The starting design was a minibinder of 68 residues, folded as two helices that lay across a DUF4352 domain-containing protein from Candidatus Dojkabacteria.

Target sequence: MLMTGCSFEKEIEMLTPEWIDSSGSEAEVRLQDLSALIKVNRYATAVDTDDDLQLVLFELEIVNLSNNYFPCSSSFFTIGIGESDFTQAEYLPNNLLIEDLPVKEIYINESCQGVIAFWLPIDSDTSDIALEFNGYYREATKYRIDFN

Starting binder sequence: SPSGEDRDAQIRRFLPFIAEKIELRERLARELARRGRSRRDRERLERNLEEIIRLAVLARRMAAFLRR

Predicted starting complex, target first:
């Protein structure tokens, strides 16, 4: 019997996103006097699933449009489903070979690129998803970023 | 110079944005810690704690551009 005389090695299955091209999807956003262009280059849904959740990814490019530094972090992004529920962006799971959106200041005339992740209800409808860039004081500055 | 002072004022206004995002990440981390000990929940918790550190480092770097 293999169970009594053999070791069992667990393998962690690598995730392989099925990307959907969304080139041309972009929005200009502001933080006070500063501005940036947020591009959604591609996205993927149901990258990983369990009974309750699916992993959804967005590959973003952030272009600094201002004459000062622009802060970059996945923490500036939330996603809503339907009318109201908003989930904070999370970092990628360890079994993806994809670059996270960096946490850095974007210098004048520069941009940064990377992937942000969300764990959403398994039944989420992509047409009901609202990706948003959030400013200070919660609801003071929210920018919808169309991606499909 | 006017541009140096304008940059400093803008950086000072960014620090509360970063602080707010740290608070949001702390709330998520507490929820993940409360939910359970699945491998997925543990990985998400670790990634959120790492993000808090990265945000704090970003805040320190931006503060270092101030002239005071």
């Amino acid at each position: 019997m293999l169970m009594t005389g053999c070791s069992f090695e667990k393998e962690i299955e690598m995730l392989t996103p099925e990307w959907i091209d969304s080139s041309g999807s972009e929005a200009e956003v502001r933080l006070q006097d500063l501005s940036a262009l947020i591009k959604v280059n591609r996205y993927a849904t149901a990258v990983d699933t369990d009974d309750d959740l699916q992993l959804v990814l967005f590959e973003l490019e952030i272009v600094n449009l201002s004459n000062n530094y622009f802060p970059c972090s996945s923490s500036f992004f939330t996603i809503g489903i339907g009318e109201s529920d908003f989930t904070q962006a999370e970092y990628l799971p360890n079994n993806l070979l994809i670059e996270d959106l960096p946490v850095k200041e974007i210098y004048i005339n520069e941009s940064c690129q990377g992937v942000i992740a969300f764990w959403l209800p398994i039944d989420s409808d992509t047409s009901d998803i609202a990706l948003e860039f959030n400013g200070y004081y919660r609801e003071a500055t929210k920018y919808r970023i169309d991606f499909n | 110079s006017p541009s140096g002072e304008d940059r400093d004022a803008q950086i000072r206004r960014f620090l509360p944005f970063i602080a707010e995002k740290i608070e949001l990440r702390e709330r998520l981390a507490r929820e993940l810690a409360r939910r359970g000990r699945s491998r997925r929940d543990r990985e998400r918790l670790e990634r959120n704690l790492e993000e808090i550190i990265r945000l704090a480092v970003l805040a320190r770097r931006m503060a270092a551009f101030l002239r005071r």

On the binder's first helix, F14 and F17 rested against a largely hydrophobic patch that included target L31, L34, P71, F76 and Y136, while K21 and R25 reached the area around target S75. The second helix faced an acidic surface, where binder R40, R44, R47 and R61 formed salt bridges with target D48 and D50, E90, D100 and E105, respectively.

Nothing was tested at the bench: all structures and binding outcomes here were computed. Each round made substitutions in the parent, meaning the best design up to that point, and was judged against it.

## Round 1: F17R/K21R/R39H

The predicted affinity of the F17R/K21R/R39H variant came out behind the parent's. Binder F17 had nestled among target L31, Q32, F76, G135 and Y136, K21 had lain against target S75 and F76, and R39 had touched target I12. The variant could not be placed reliably, so its contacts were unknown. A charged arginine may have suited the hydrophobic site at 17 poorly, but the three substitutions could not be separated.

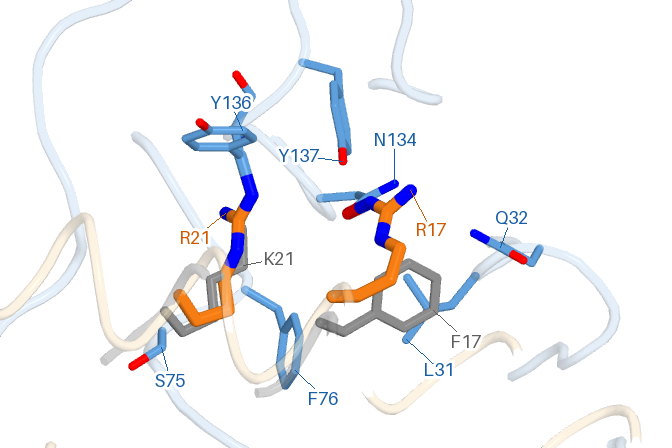
Binder K21R and F17R near target L31, S75, F76 and Y136, with old side chains gray, new ones orange and target residues blue. Throughout, dashed lines are the polar contacts of just the one model drawn; only those that persist from model to model count as bonds in the text.

## Round 2: Q10Y/E20A/L58Q

For Q10Y/E20A/L58Q, the computed verdict was much worse binding, and no dependable pose emerged. In the parent, Q10 touched target L34 and N68, E20 hydrogen-bonded to the backbone of target Y137 and R138, and L58 covered target V103, K104 and E105. Alanine cannot make those side-chain hydrogen bonds, glutamine is more polar than leucine, and tyrosine adds bulk. Any of these could have contributed.

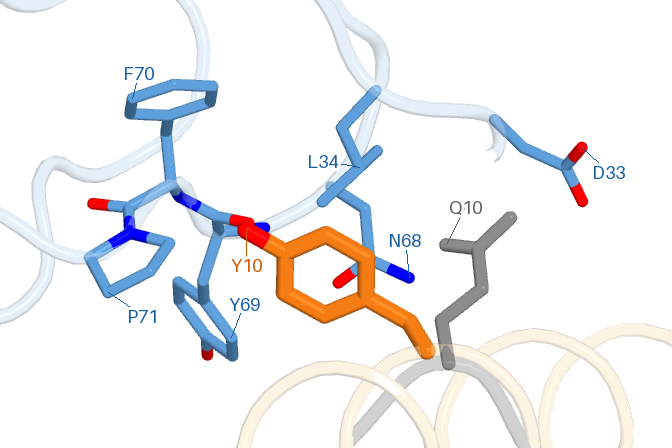
Binder Q10Y near target D33, L34 and N68, with the variant laid onto the parent's pose.

## Round 3: F14H/F17A/F65R

Calculations for F14H/F17A/F65R gave much tighter binding, and this variant became the parent. Binder F14 had touched target L31, L34 and P71; histidine kept L34, reached Q32 and hydrogen-bonded to D33. Binder A17 retained only target Y136 from the broad footprint of F17. At the end of the second helix, R65 traded a contact with target Y69 for a salt bridge to target E105. Binder R13 also gained a backbone hydrogen bond with target Q32.

Large hydrophobic side chains are therefore not automatically best. Polar pairing may have helped, or the smaller residue at 17 may have let the helix settle, but none of the three could claim the gain alone.

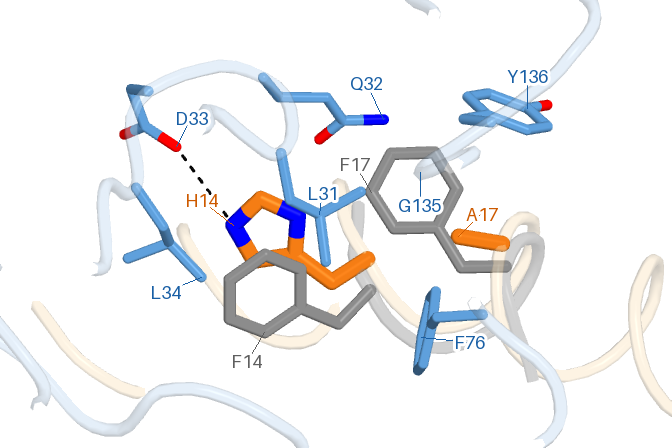
Binder F14H and F17A near target L31, Q32, D33, L34 and Y136.

## Round 4: P2L/N48K

Introducing P2L/N48K brought a steep decline in predicted binding and left the placement uncertain. Binder P2 had only grazed target N67 and N68, and binder N48 had no lasting contact with the target. The contacts did not explain this result.

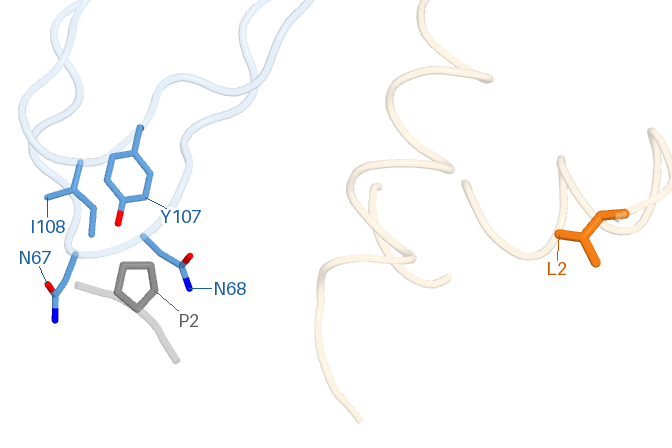
Binder P2L near target N67, N68, Y107 and I108, with the variant superimposed on the parent's pose.

## Round 5: R25H

The point about R25H was that it greatly weakened the modelled interaction. Binder R25 had hydrogen-bonded to target S74, S75 and the backbone of A89, and leaned against Q88. Histidine is shorter and usually uncharged, so it probably could not span that network in this parent. Without a trustworthy pose for the variant, this remained an inference.

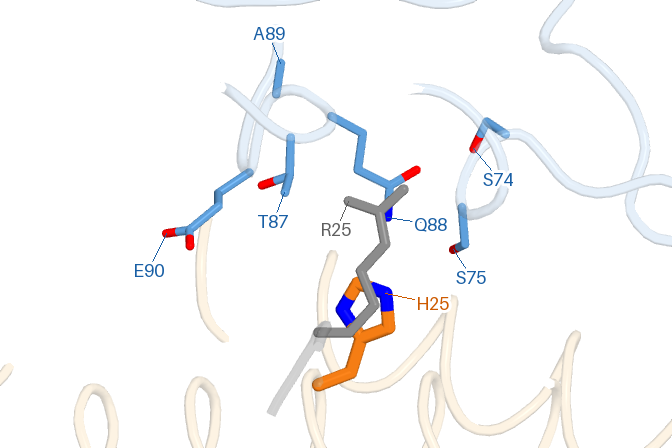
Binder R25H near target S74, S75, Q88 and A89.

## Round 6: K21L

The predicted effect of K21L was detrimental. Leucine preserved the contacts with target S75 and F76 but lost lysine's hydrogen bond to the backbone of target N134. Binder P16 also left target Y136, and new bonds from binder R47 to target N94 and binder E51 to target Y91 did not compensate. Lysine seemed to do two jobs here, packing with its hydrocarbon stem and bonding with its amino tip.

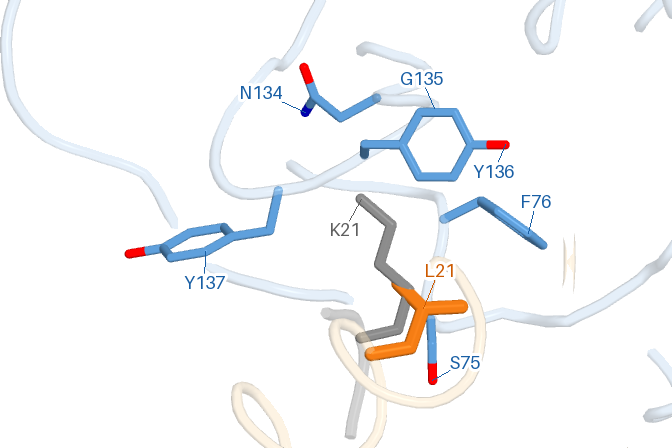
Binder K21L near target S75, F76 and N134.

## Round 7: R39Q/R44A/E51R

Set against the parent, R39Q/R44A/E51R fell far behind in predicted affinity and had no well-defined pose. Binder R39 had merely brushed target I12, but R44 had formed a salt bridge with target E90 and lain against W119, neither of which alanine could reproduce. E51R placed a long cation where glutamate had hydrogen-bonded to target S73. Either of those last two changes was a plausible cause.

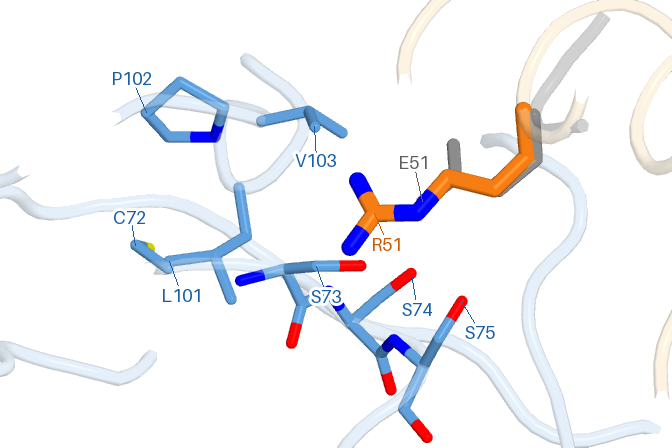
Binder E51R near target S73, S74, S75 and V103, with the variant laid onto the parent's pose.

## Round 8: H14D/L55R

The verdict on H14D/L55R was sharply worsened binding in the model, which found no reliable placement. Binder H14 had hydrogen-bonded to target D33, so aspartate there risked repulsion between like charges. L55R put a bulky, charged group where leucine had lightly touched target S73, S75 and V103. Their shares of the loss were unknown.

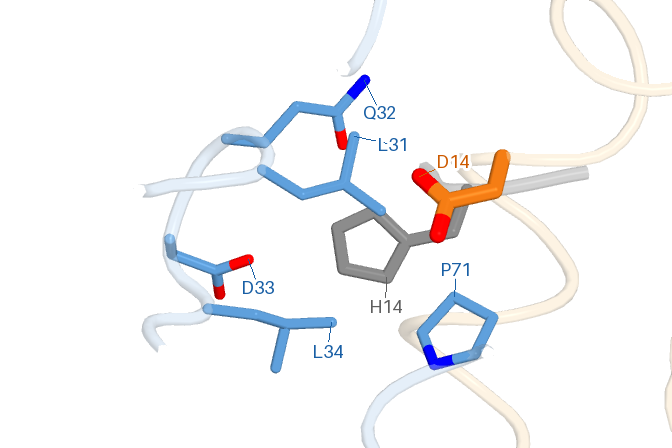
Binder H14D near target L31, Q32, D33 and L34, with the variant overlaid on the parent's pose.

## Round 9: Q10D

Q10D left computed binding essentially unaltered, and the parent was kept. Glutamine had touched and hydrogen-bonded to target N68, whereas aspartate sat near the like charge of target D33. Meanwhile, binder R47 gained a bond to the backbone of target L92, and binder R54 met target Y91. Those gains may have offset the loss, or this peripheral position may simply have mattered little.

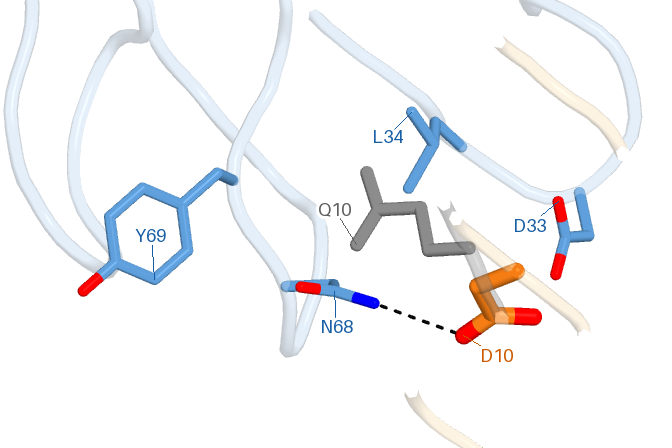
Binder Q10D near target D33 and N68.

## Round 10: D41N/R65H

Introducing D41N/R65H produced an improvement in predicted binding, and both substitutions were carried forward. Binder 65 gave up its salt bridge to target E105, but histidine hydrogen-bonded to that residue and lay against both it and target Y69. Binder M62 also gained contact with Y69. A polar ring plausibly suited a site offering both an aromatic neighbor and a carboxylate.

Binder 41 had no persistent target contact before or after. Still, removing a negative charge might have helped against this acidic target, so the credit belonged to the pair.

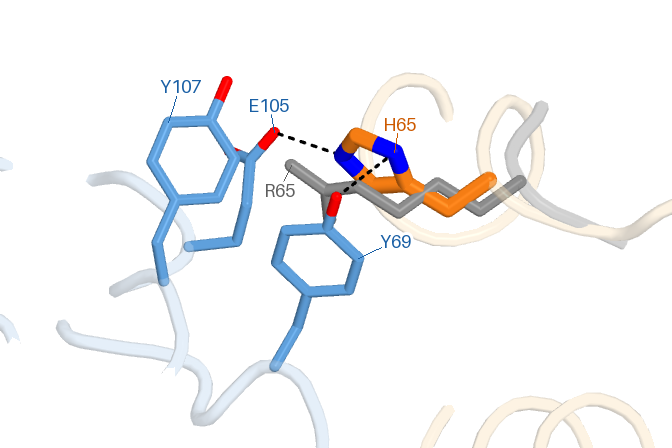
Binder R65H near target Y69, E105 and Y107, with the old binder laid onto the new pose.

## Round 11: L24E/L28H/M62G

What stood out about L24E/L28H/M62G was a much weaker predicted interaction. Binder L24 had rested against target Y137, and M62 against target Y69 and E105; neither replacement held a contact. H28 turned leucine's contact with target E90 into a hydrogen bond and reached Q88. The binder's N-terminal end shifted too, gaining contacts with target Y69 and I108 while losing bonds to N68 and D33. Lost hydrophobic packing probably outweighed the gains, and glycine may have loosened the helix.

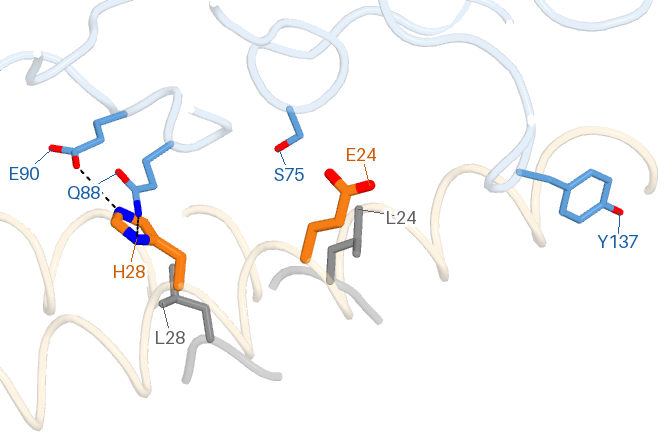
Binder L28H and L24E near target Q88, E90 and Y137.

## Round 12: R54D

The effect of R54D on computed binding was favorable, making this variant the new parent. Arginine had touched target V103; aspartate kept that contact and added a hydrogen bond to target Y91. Elsewhere, binder R47 gained a salt bridge to target D100, E43 met target P93, and E51 bonded to target S74.

The gain belonged to this single substitution, even though it added negative charge against an acidic target. The short hydrogen-bond acceptor probably fitted beside Y91 and let the neighboring turns of helix seat better. Local geometry can outweigh overall charge.

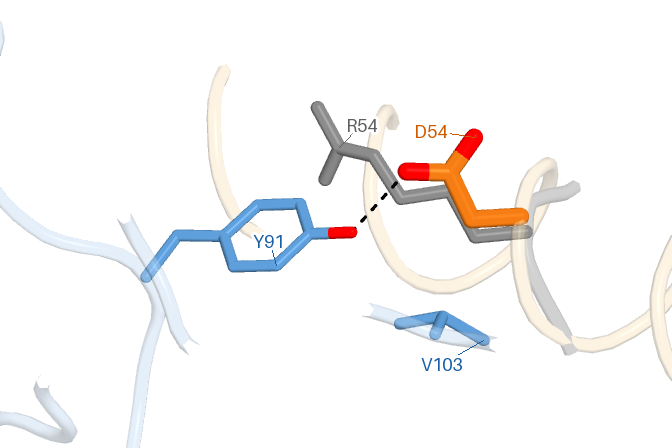
Binder R54D near target Y91 and V103.

## Round 13: H14F/E31S

The H14F/E31S variant came out about even with the parent in predicted affinity and was not adopted. Phenylalanine gave up target Q32 and the hydrogen bond to D33, kept L31 and L34, and reached P71. Binder 31 stayed clear of the target in both forms. Hydrophobic contact apparently could stand in for the polar bond at 14, which cautioned against crediting round 3 to that histidine alone.

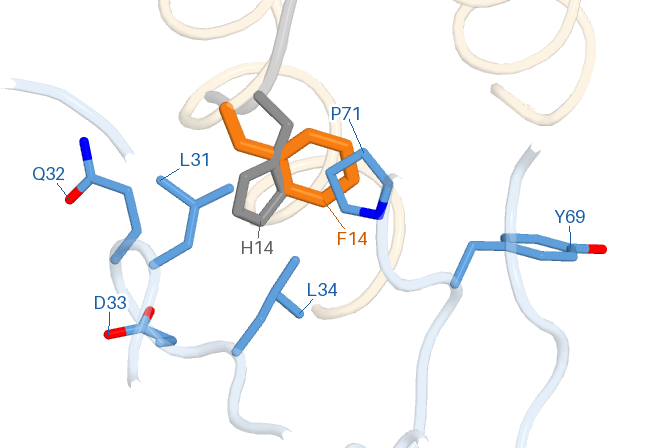
Binder H14F near target L31, D33, L34 and P71.

## Round 14: R44K

For R44K, the modelled verdict was far worse binding. Lysine kept the salt bridge to target E90 but lay against Y91 instead of W119. Binder R40 lost its salt bridge to target D48, R25 its bond to the backbone of target A89, and E20 its packing against target Y137. Charge alone was evidently insufficient. Arginine's flat guanidinium group can rest against a tryptophan while pairing with a carboxylate, which may have steadied the wider interface.

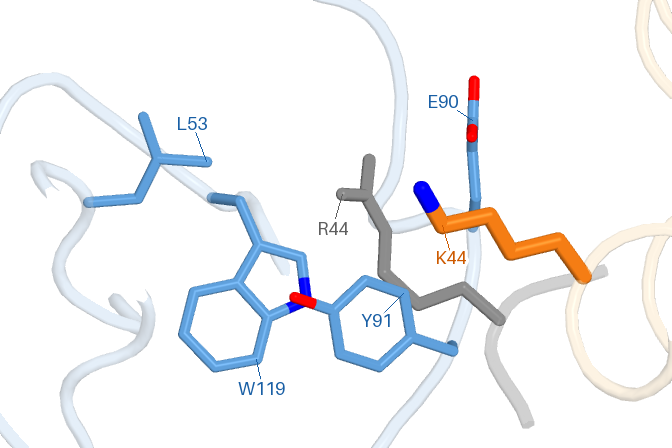
Binder R44K near target E90, Y91 and W119.

## Round 15: R44L/L58V

Computing R44L/L58V gave much weaker binding and no credible pose. Leucine at binder 44 could not form the salt bridge to target E90. Valine at 58, shorter and less suited to a helix, might not have reached across target V103, K104 and E105. Given round 14, losing the arginine could have been enough, leaving the effect of L58V unresolved.

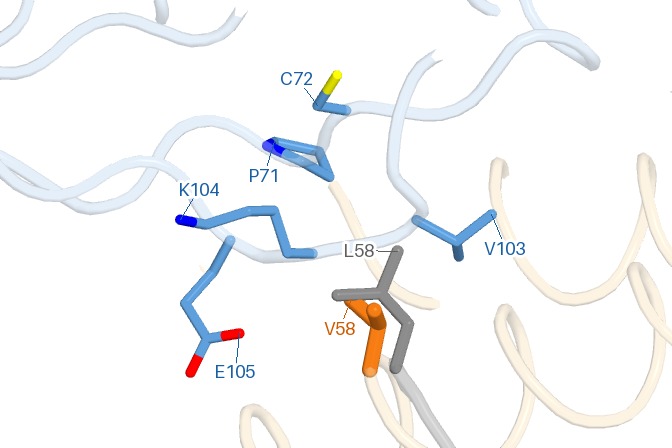
Binder L58V near target V103, K104 and E105, with the variant placed in the parent's pose.

## Round 16: R25H/E51M

Introducing R25H/E51M caused no appreciable shift in predicted binding, so the parent stayed. Binder H25 kept the hydrogen bond to target S75 but lost Q88 and A89. Binder M51 exchanged glutamate's bonds with target S73, S74 and S75 for contact with V103, while retaining Y91. Binder R40 gained a salt bridge to target D51.

R25H alone had been very costly in round 5. Either methionine compensated or the intervening substitutions had made the arginine less necessary. A substitution's effect can depend on its background.

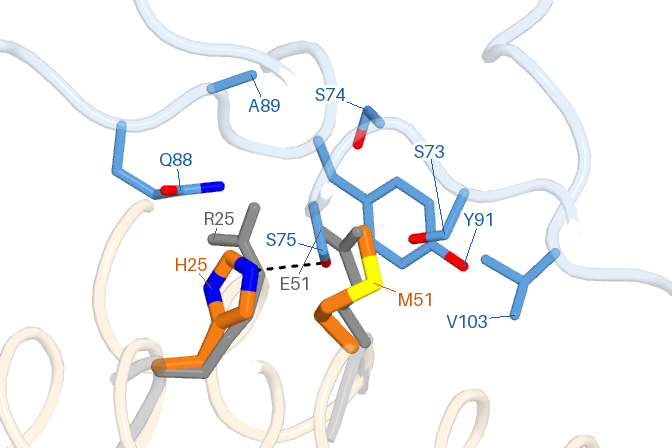
Binder E51M and R25H near target S73, S75, Q88, Y91 and V103.

## Round 17: E51S

The finding for E51S was that it left the predicted interaction about where it had been, and it was not kept. Binder S51 still touched target Y91 but lost the bonds to target S73, S74 and S75, while binder R25 picked up S74. Together with round 16, this suggested that glutamate's hydrogen bonds were dispensable, perhaps because they only replaced bonds to water.

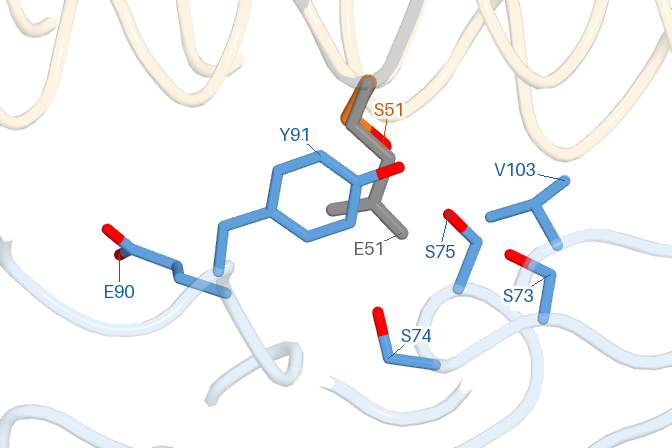
Binder E51S near target S73, S74, S75 and Y91.

## The resulting design

The best design came from round 12 and carried F14H/F17A/D41N/R54D/R65H relative to the start. It was predicted to bind far better than the starting design, with a confidently modelled interface.

Final binder sequence: SPSGEDRDAQIRRHLPAIAEKIELRERLARELARRGRSRRNRERLERNLEEIIDLAVLARRMAAHLRR

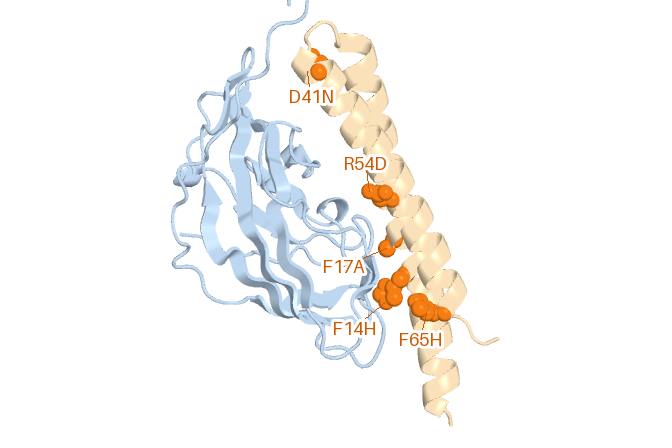
The final complex, with the target pale blue, the binder pale orange and side chains that differ from the start as orange spheres.

## What this target wants

On the second helix, the predictions favored arginine at binder 44, against target E90 and W119, and a short hydrogen-bond acceptor at 54, beside target Y91. Binder R40, R47 and R61 supplied further salt bridges, though they were never varied. Hydrophobic L58 and M62 covered the stretch from target V103 to E105, and H65 met Y69 and E105; these were changed only in combinations, so their individual worth was less certain.

On the first helix, the predictions favored lysine at 21, reaching the backbone of target N134. The best design had a small residue at 17 and a ring at 14, where histidine or phenylalanine appeared acceptable. Arginine was the safer choice at 25, although its importance depended on context. Position 10 tolerated aspartate, and 51 tolerated serine or, alongside H25, methionine.

The predictions argued most directly against replacing R44, even with lysine, and against removing the polar tip at 21. More tentatively, they disfavored an acid at 14, arginine at 17 or 51, and stripping hydrophobic side chains from 24, 58 and 62. Throughout, they favored side chains whose shape and reach matched their local partners over those that merely complemented the target's overall charge.